The starting design is a 73-residue minibinder that lays two helices against a largely helical face of its target, a disulfide oxidoreductase. All structures and binding changes described here come from computational prediction, and none was measured experimentally.

Target sequence: MVKKIVKKGDLIGEVIKNFPESAIVMLSHGLNCVGCHANELETIEEGAAVHGLINEEIKQMINEINQIINKN

Starting design: SPTTPEEMLAFLRALMSALVTLAELSRPRARRGLDKFIELARSYGPVAERHLRVGEEVKRTGDFDIFAEFLSQ

This is the structural model for those sequences.
């Protein structure tokens, strides 16, 4: 099984393309623009900062994403 | 973002599966995600009516396993 790792420096559009399930975690943290065309060019940390997440919240969101995409 | 009805429904099904998992990890986070799921499903219009109604039932009951039952059909 291939280990899957998403990092805060990854592009939102690519992460959602590869792991659609990650979008729900981002949406649940308030990244309401996830899936819109403008977000495809931002990193996760850039998009999160625009929506007011501080570094600790970004870290938690990334941890939750990695838990979900590696489930099973 | 999905552009065809088939892609829209596949995306919603992926989100349903993720919400089941998210509810096991964090109930409050899953509730927030559920609200966003419902908003998205509603924005897709009639093609997603079944998925929207399932999300609304989960919100009413608090039972995220309803998503798993839907997906198993």
């Amino acid at each position: 099984m291939v280990k899957k790792i998403v990092k805060k420096g990854d592009l939102i559009g690519e992460v959602i393309k590869n792991f659609p399930e990650s979008a729900i975690v981002m949406l649940s943290h308030g990244l309401n623009c996830v899936g819109c065309h403008a977000n495809e060019l931002e990193t996760i940390e850039e998009g999160a900062a625009v929506h007011g997440l501080i570094n600790e919240e970004i870290k938690q969101m990334i941890n939750e994403i990695n838990q979900i995409i590696n489930k099973n | 973002s999905p552009t065809t009805p088939e892609e829209m429904l596949a995306f919603l099904r992926a989100l349903m599966s993720a919400l089941v998992t998210l509810a096991e990890l964090s109930r409050p986070r899953a509730r927030r995600g559920l609200d966003k799921f419902i908003e998205l499903a509603r924005s897709y219009g009639p093609v997603a009516e079944r998925h929207l109604r399932v999300g609304e039932e989960v919100k009413r009951t608090g039972d995220f396993d309803i998503f798993a039952e839907f997906l198993s059909q």

Binder helix 1 runs from target P20, A23 and I24 to Q67, I68 and K71, while helix 2 lies along target L27, S28 and H29. Each mutant is compared with the parent sequence, the best design up to that point. Edited positions always belong to the binder.

G33V replaces a helix 2 glycine that only grazes target I24 and S28. Predicted affinity falls sharply. The mutant cannot be placed reliably on the target, probably because the helices approach too closely here to admit a branched side chain.

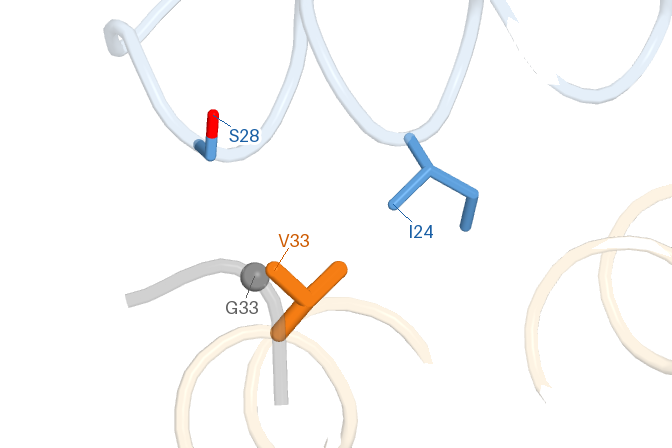
G33V beside target I24 and S28, with the old residue in gray, the new one in orange and target residues in blue. Throughout, dashed lines are the polar contacts of just the one model drawn; some don't hold up in repeat predictions, and the text doesn't count them.

In helix 1, F11N changes a phenylalanine resting on target P20 and A23. This edit is predicted to diminish binding greatly. No dependable binding mode emerges, suggesting that a small polar amide cannot stand in for the ring on this nonpolar patch.

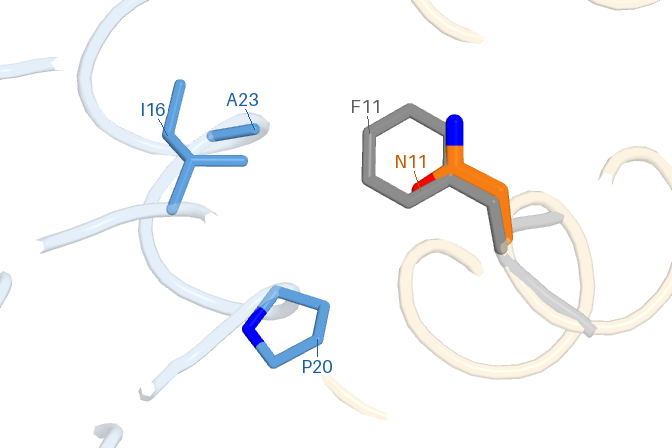
F11N, laid onto the earlier design's pose, with target I16, P20 and A23.

R29K alters a helix 2 arginine that lies against target S28 and H29, hydrogen-bonds to H29 and forms a salt bridge with E64. The mutant scores below the parent sequence, and its placement is uncertain. Lysine keeps the charge but may lack the reach and branched head needed to engage both H29 and E64.

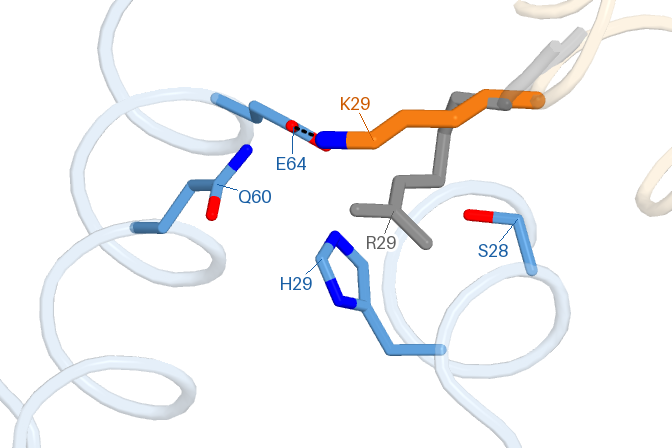
R29K with target S28, H29, Q60 and E64.

L22I exchanges a helix 1 leucine, in contact with target I68, for its isomer. The modelled interface deteriorates severely, leaving no trustworthy pose. Shape is the likely cause, since isoleucine branches next to the backbone and fits a helix less comfortably.

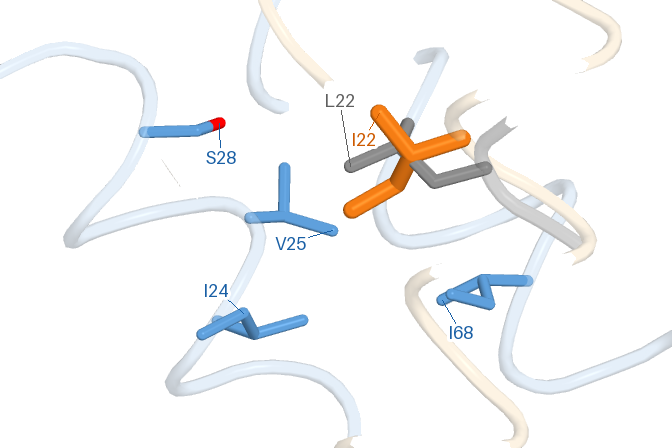
L22I with target I24, V25, S28 and I68.

At the N-terminus, S1T changes a serine that brushes target G35. Predicted affinity rises, and this mutant becomes the parent sequence. The threonine only skims target C36, H37 and E40, while binder A18 gains target I24 and both A18 and L22 loosen from target I68. These contacts do not clearly explain the gain.

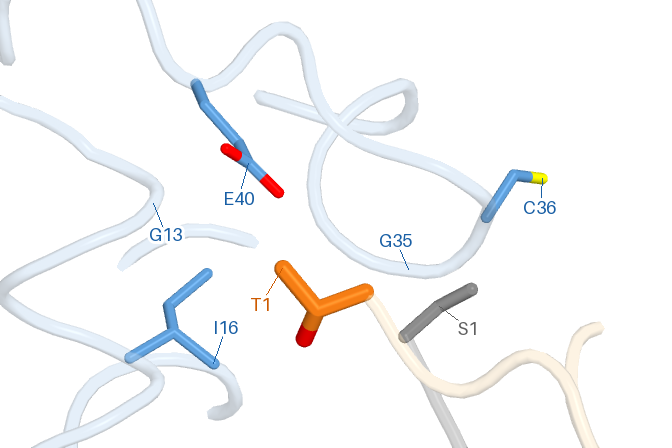
S1T with target G13, I16, G35, C36 and E40.

L22Y replaces a leucine that now makes only glancing contact with target I24 and I68. The edit is predicted to boost binding and is kept. Tyrosine spreads over target I24, V25, S28, E64 and I68 and hydrogen-bonds to E64, while binder R29 and G33 gain backbone hydrogen bonds to target S28. The ring plausibly fills a nonpolar hollow, with its hydroxyl reaching the polar rim.

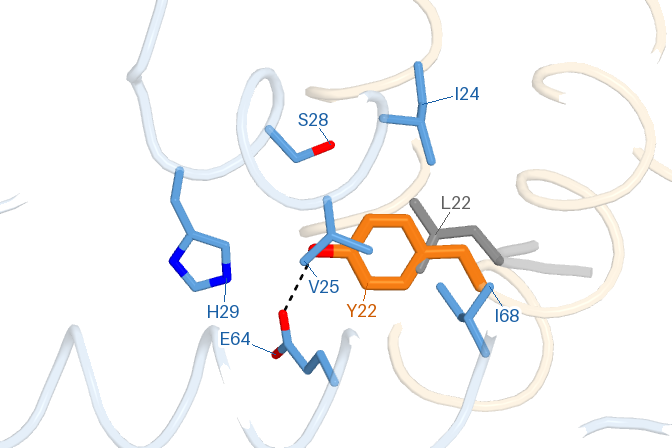
L22Y with target I24, V25, S28, H29, E64 and I68.

F11W enlarges the ring that sits on target P20 and A23. The mutant scores below the parent sequence. Tryptophan keeps both contacts and adds target I16, so lost packing is no explanation; the bulkier ring may simply fit less well.

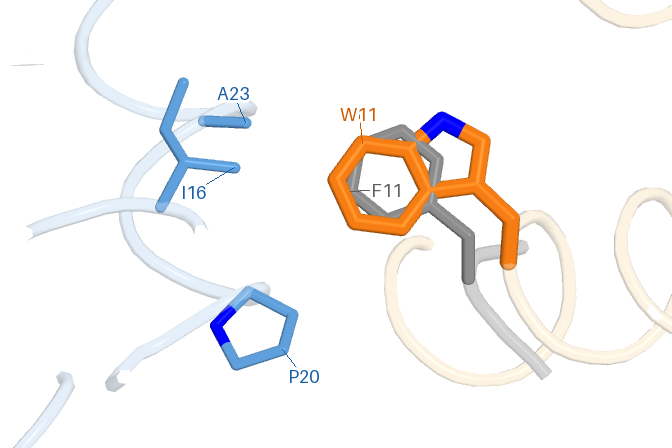
F11W with target I16, P20 and A23.

On helix 2, K36Y replaces a lysine that leans on target L27 and hydrogen-bonds to N32. Predicted affinity falls steeply. Tyrosine retains both interactions and also packs against target N32, so the contacts leave the drop unexplained. Lysine's charge or flexibility may matter.

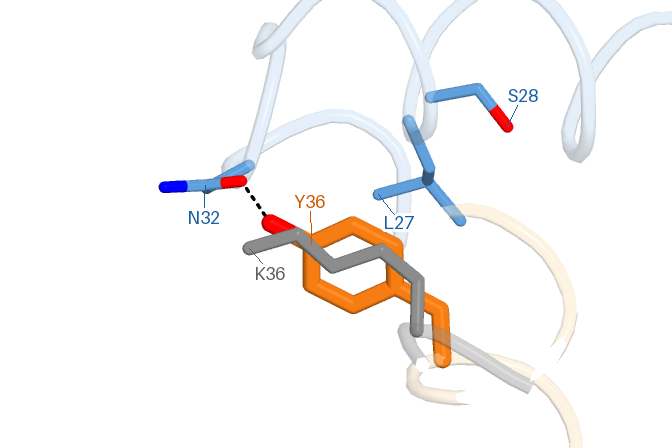
K36Y with target L27, S28 and N32.

A18S adds a hydroxyl to a helix 1 alanine touching target E21. The modelled interface deteriorates. Serine meets target E21 and I24, and some packing is gained elsewhere, but binder F11 loses target P20 and binder R29 loses its hydrogen bond to target H29. An unpaired hydroxyl may shift how the helix sits.

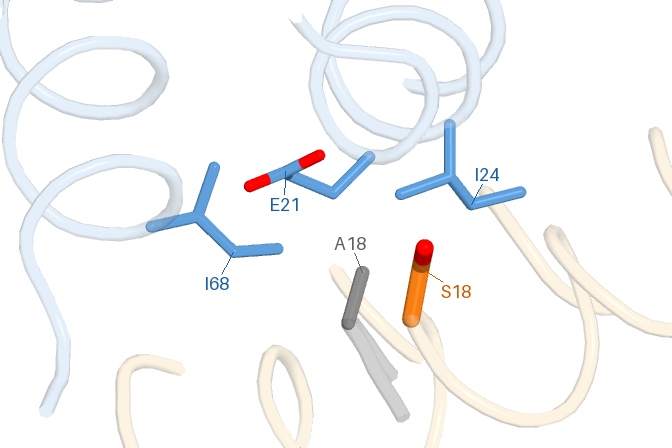
A18S with target E21, I24 and I68.

L15Q substitutes glutamine for a helix 1 leucine packed against target I24. This mutant scores above the parent sequence and replaces it. Glutamine keeps that packing and hydrogen-bonds to the target backbone at P20 and I24. Binder F11 reaches target I16 and binder Y22 bonds to target S28, although helix 2 loses its hydrogen bonds to S28 and H29. The amide probably helps by satisfying backbone groups that leucine cannot.

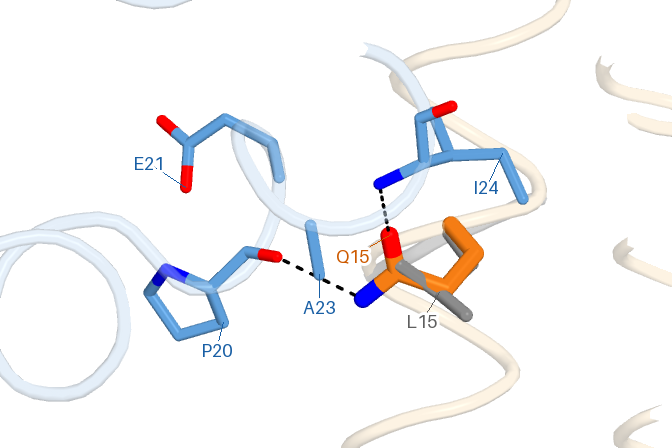
L15Q with target P20, E21, A23 and I24.

Next to it, A14L enlarges an alanine that touches target P20. Predicted affinity is essentially unchanged, and alanine stays. Leucine still meets only P20, while binder T1 loses a hydrogen bond to the backbone of target G35. The extra bulk appears to find nothing more to cover.

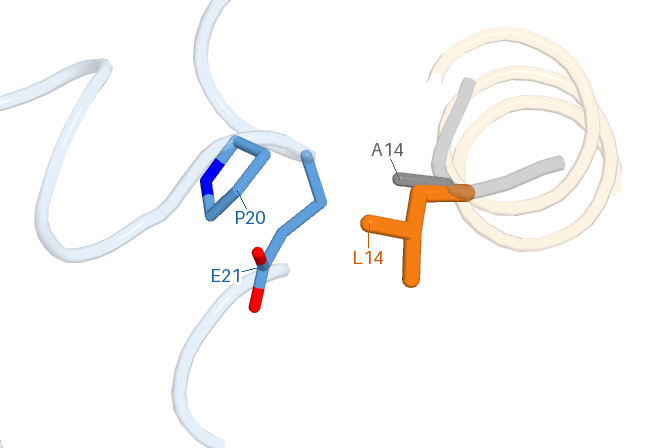
A14L with target P20 and E21.

T1S+S26N changes both the terminal threonine, bonded to the backbone of target G35, and a serine in the loop after helix 1 that has no lasting target contact. The modelled interface improves, and both edits are carried forward. Binder S1 keeps the G35 bond and adds side-chain and backbone hydrogen bonds to target E40. Binder N26 hydrogen-bonds to target E64, while Y22 loses its packing on target S28. Either new link to a glutamate could account for the gain, as the edits are not tested separately.

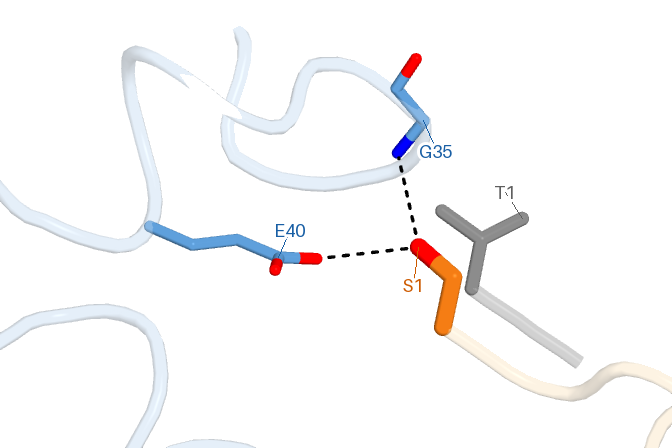
The T1S edit with target G35 and E40.

Y22R replaces the tyrosine that covers target V25, E64 and I68 and hydrogen-bonds to S28 and E64. The mutant scores far below the parent sequence. Arginine keeps V25, I68 and the S28 bond and forms a salt bridge with target E64, as does binder R29. However, binder N26 loses its bond to E64, and F11 and A14 lose target V34 and P20, respectively. Crowding charges around one glutamate may displace the asparagine and unsettle helix 1.

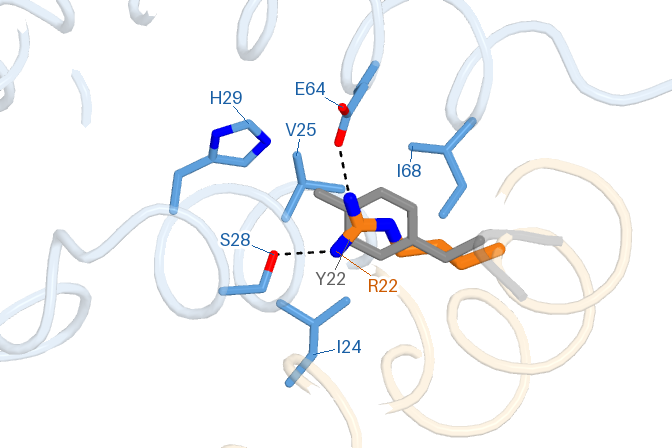
Y22R with target I24, V25, S28, H29, E64 and I68.

Y22L returns the same tyrosine, with its packing and hydrogen bonds, to leucine. The mutant scores about level with the parent sequence, which keeps tyrosine. Leucine rests on target E64 and I68, and binder R29 gains hydrogen bonds to target H29 and the S28 backbone. Tyrosine's earlier advantage may have faded because binder N26 now also engages E64.

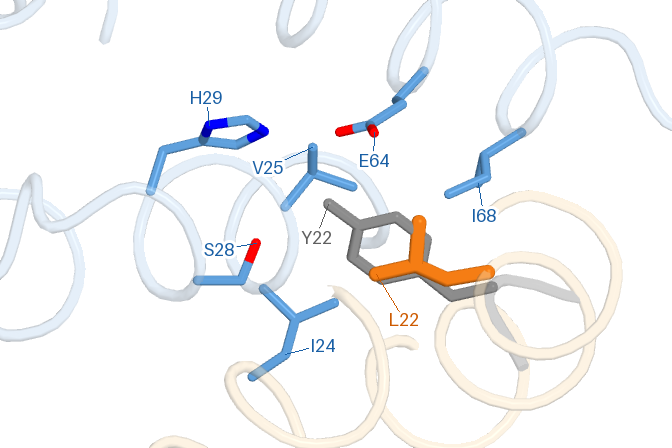
Y22L with target I24, V25, S28, H29, E64 and I68.

R29A truncates an arginine that now only lies against target S28 and H29. Predicted affinity holds steady, and the edit is not adopted. Alanine scarcely reaches S28, whose backbone picks up a hydrogen bond from binder R32. The contrast with R29K probably reflects context, since the arginine no longer has polar bonds to lose.

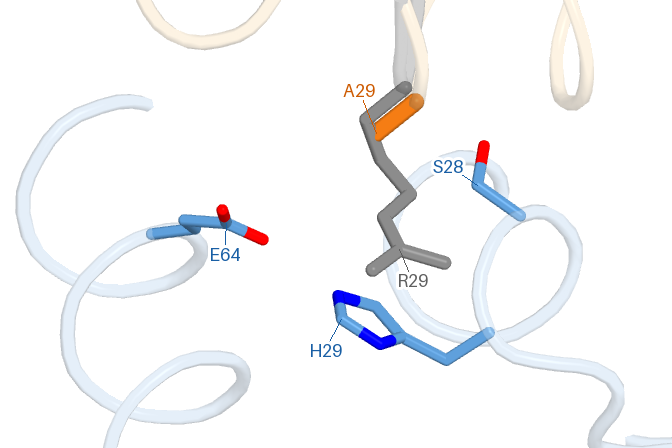
R29A with target S28, H29 and E64.

F37I changes a helix 2 phenylalanine at the fringe of target I24. The edit is predicted to diminish binding. Isoleucine packs against I24, and contacts form around target S28, but binder F11 loses target I16 and V34, and binder A14 loses target P20. The ring at position 37 may help indirectly by holding helix 1 in place.

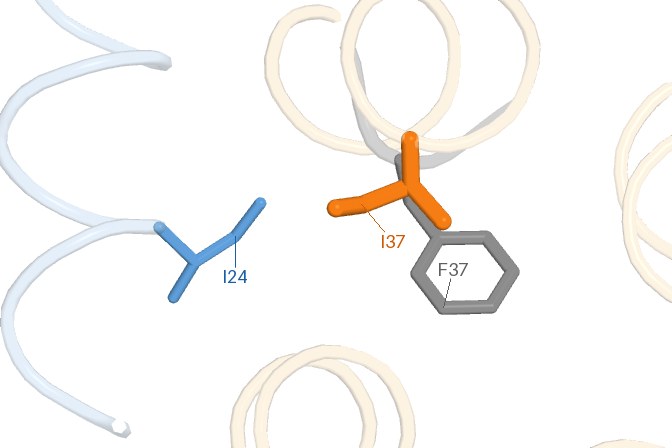
F37I with target I24.

The best design overall is L15Q+L22Y+S26N, with position 1 back at serine. It scores far above the starting design, and its interface is predicted with confidence.

Final design: SPTTPEEMLAFLRAQMSALVTYAELNRPRARRGLDKFIELARSYGPVAERHLRVGEEVKRTGDFDIFAEFLSQ

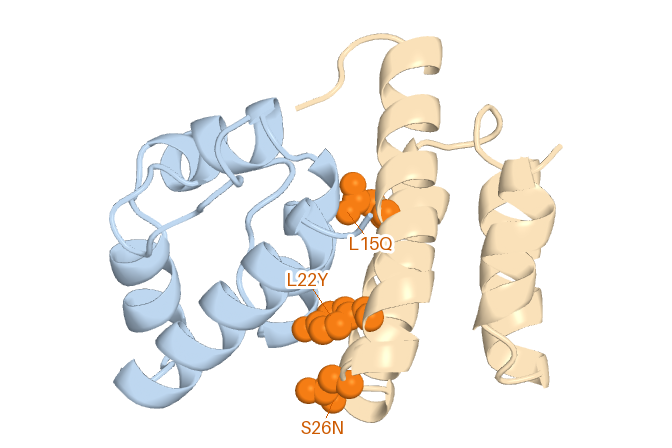
The final complex, with the target in pale blue, the binder in pale orange and side chains that differ from the start as orange spheres.

Against this target, the predictions favor a nonpolar helix 1 face supported by well-placed neutral hydrogen-bonding groups. Binder position 11 prefers phenylalanine to asparagine or tryptophan on the patch formed by target I16, P20, A23 and V34. Glutamine at 15 both covers target I24 and bonds to the backbone. Position 22 suits tyrosine against target V25, E64 and I68, though leucine does about as well in the design carrying N26. Serine at 1 and asparagine at 26 are favored as a pair, reaching target E40 and E64. Position 14 tolerates leucine, and position 29 tolerates alanine in the final setting.

The predictions also favor keeping binder A18 and G33 small and retaining K36 and F37. They argue against beta-branched residues at 22, 33 and 37, tyrosine at 36, and arginine at 22, even though it pairs with target E64.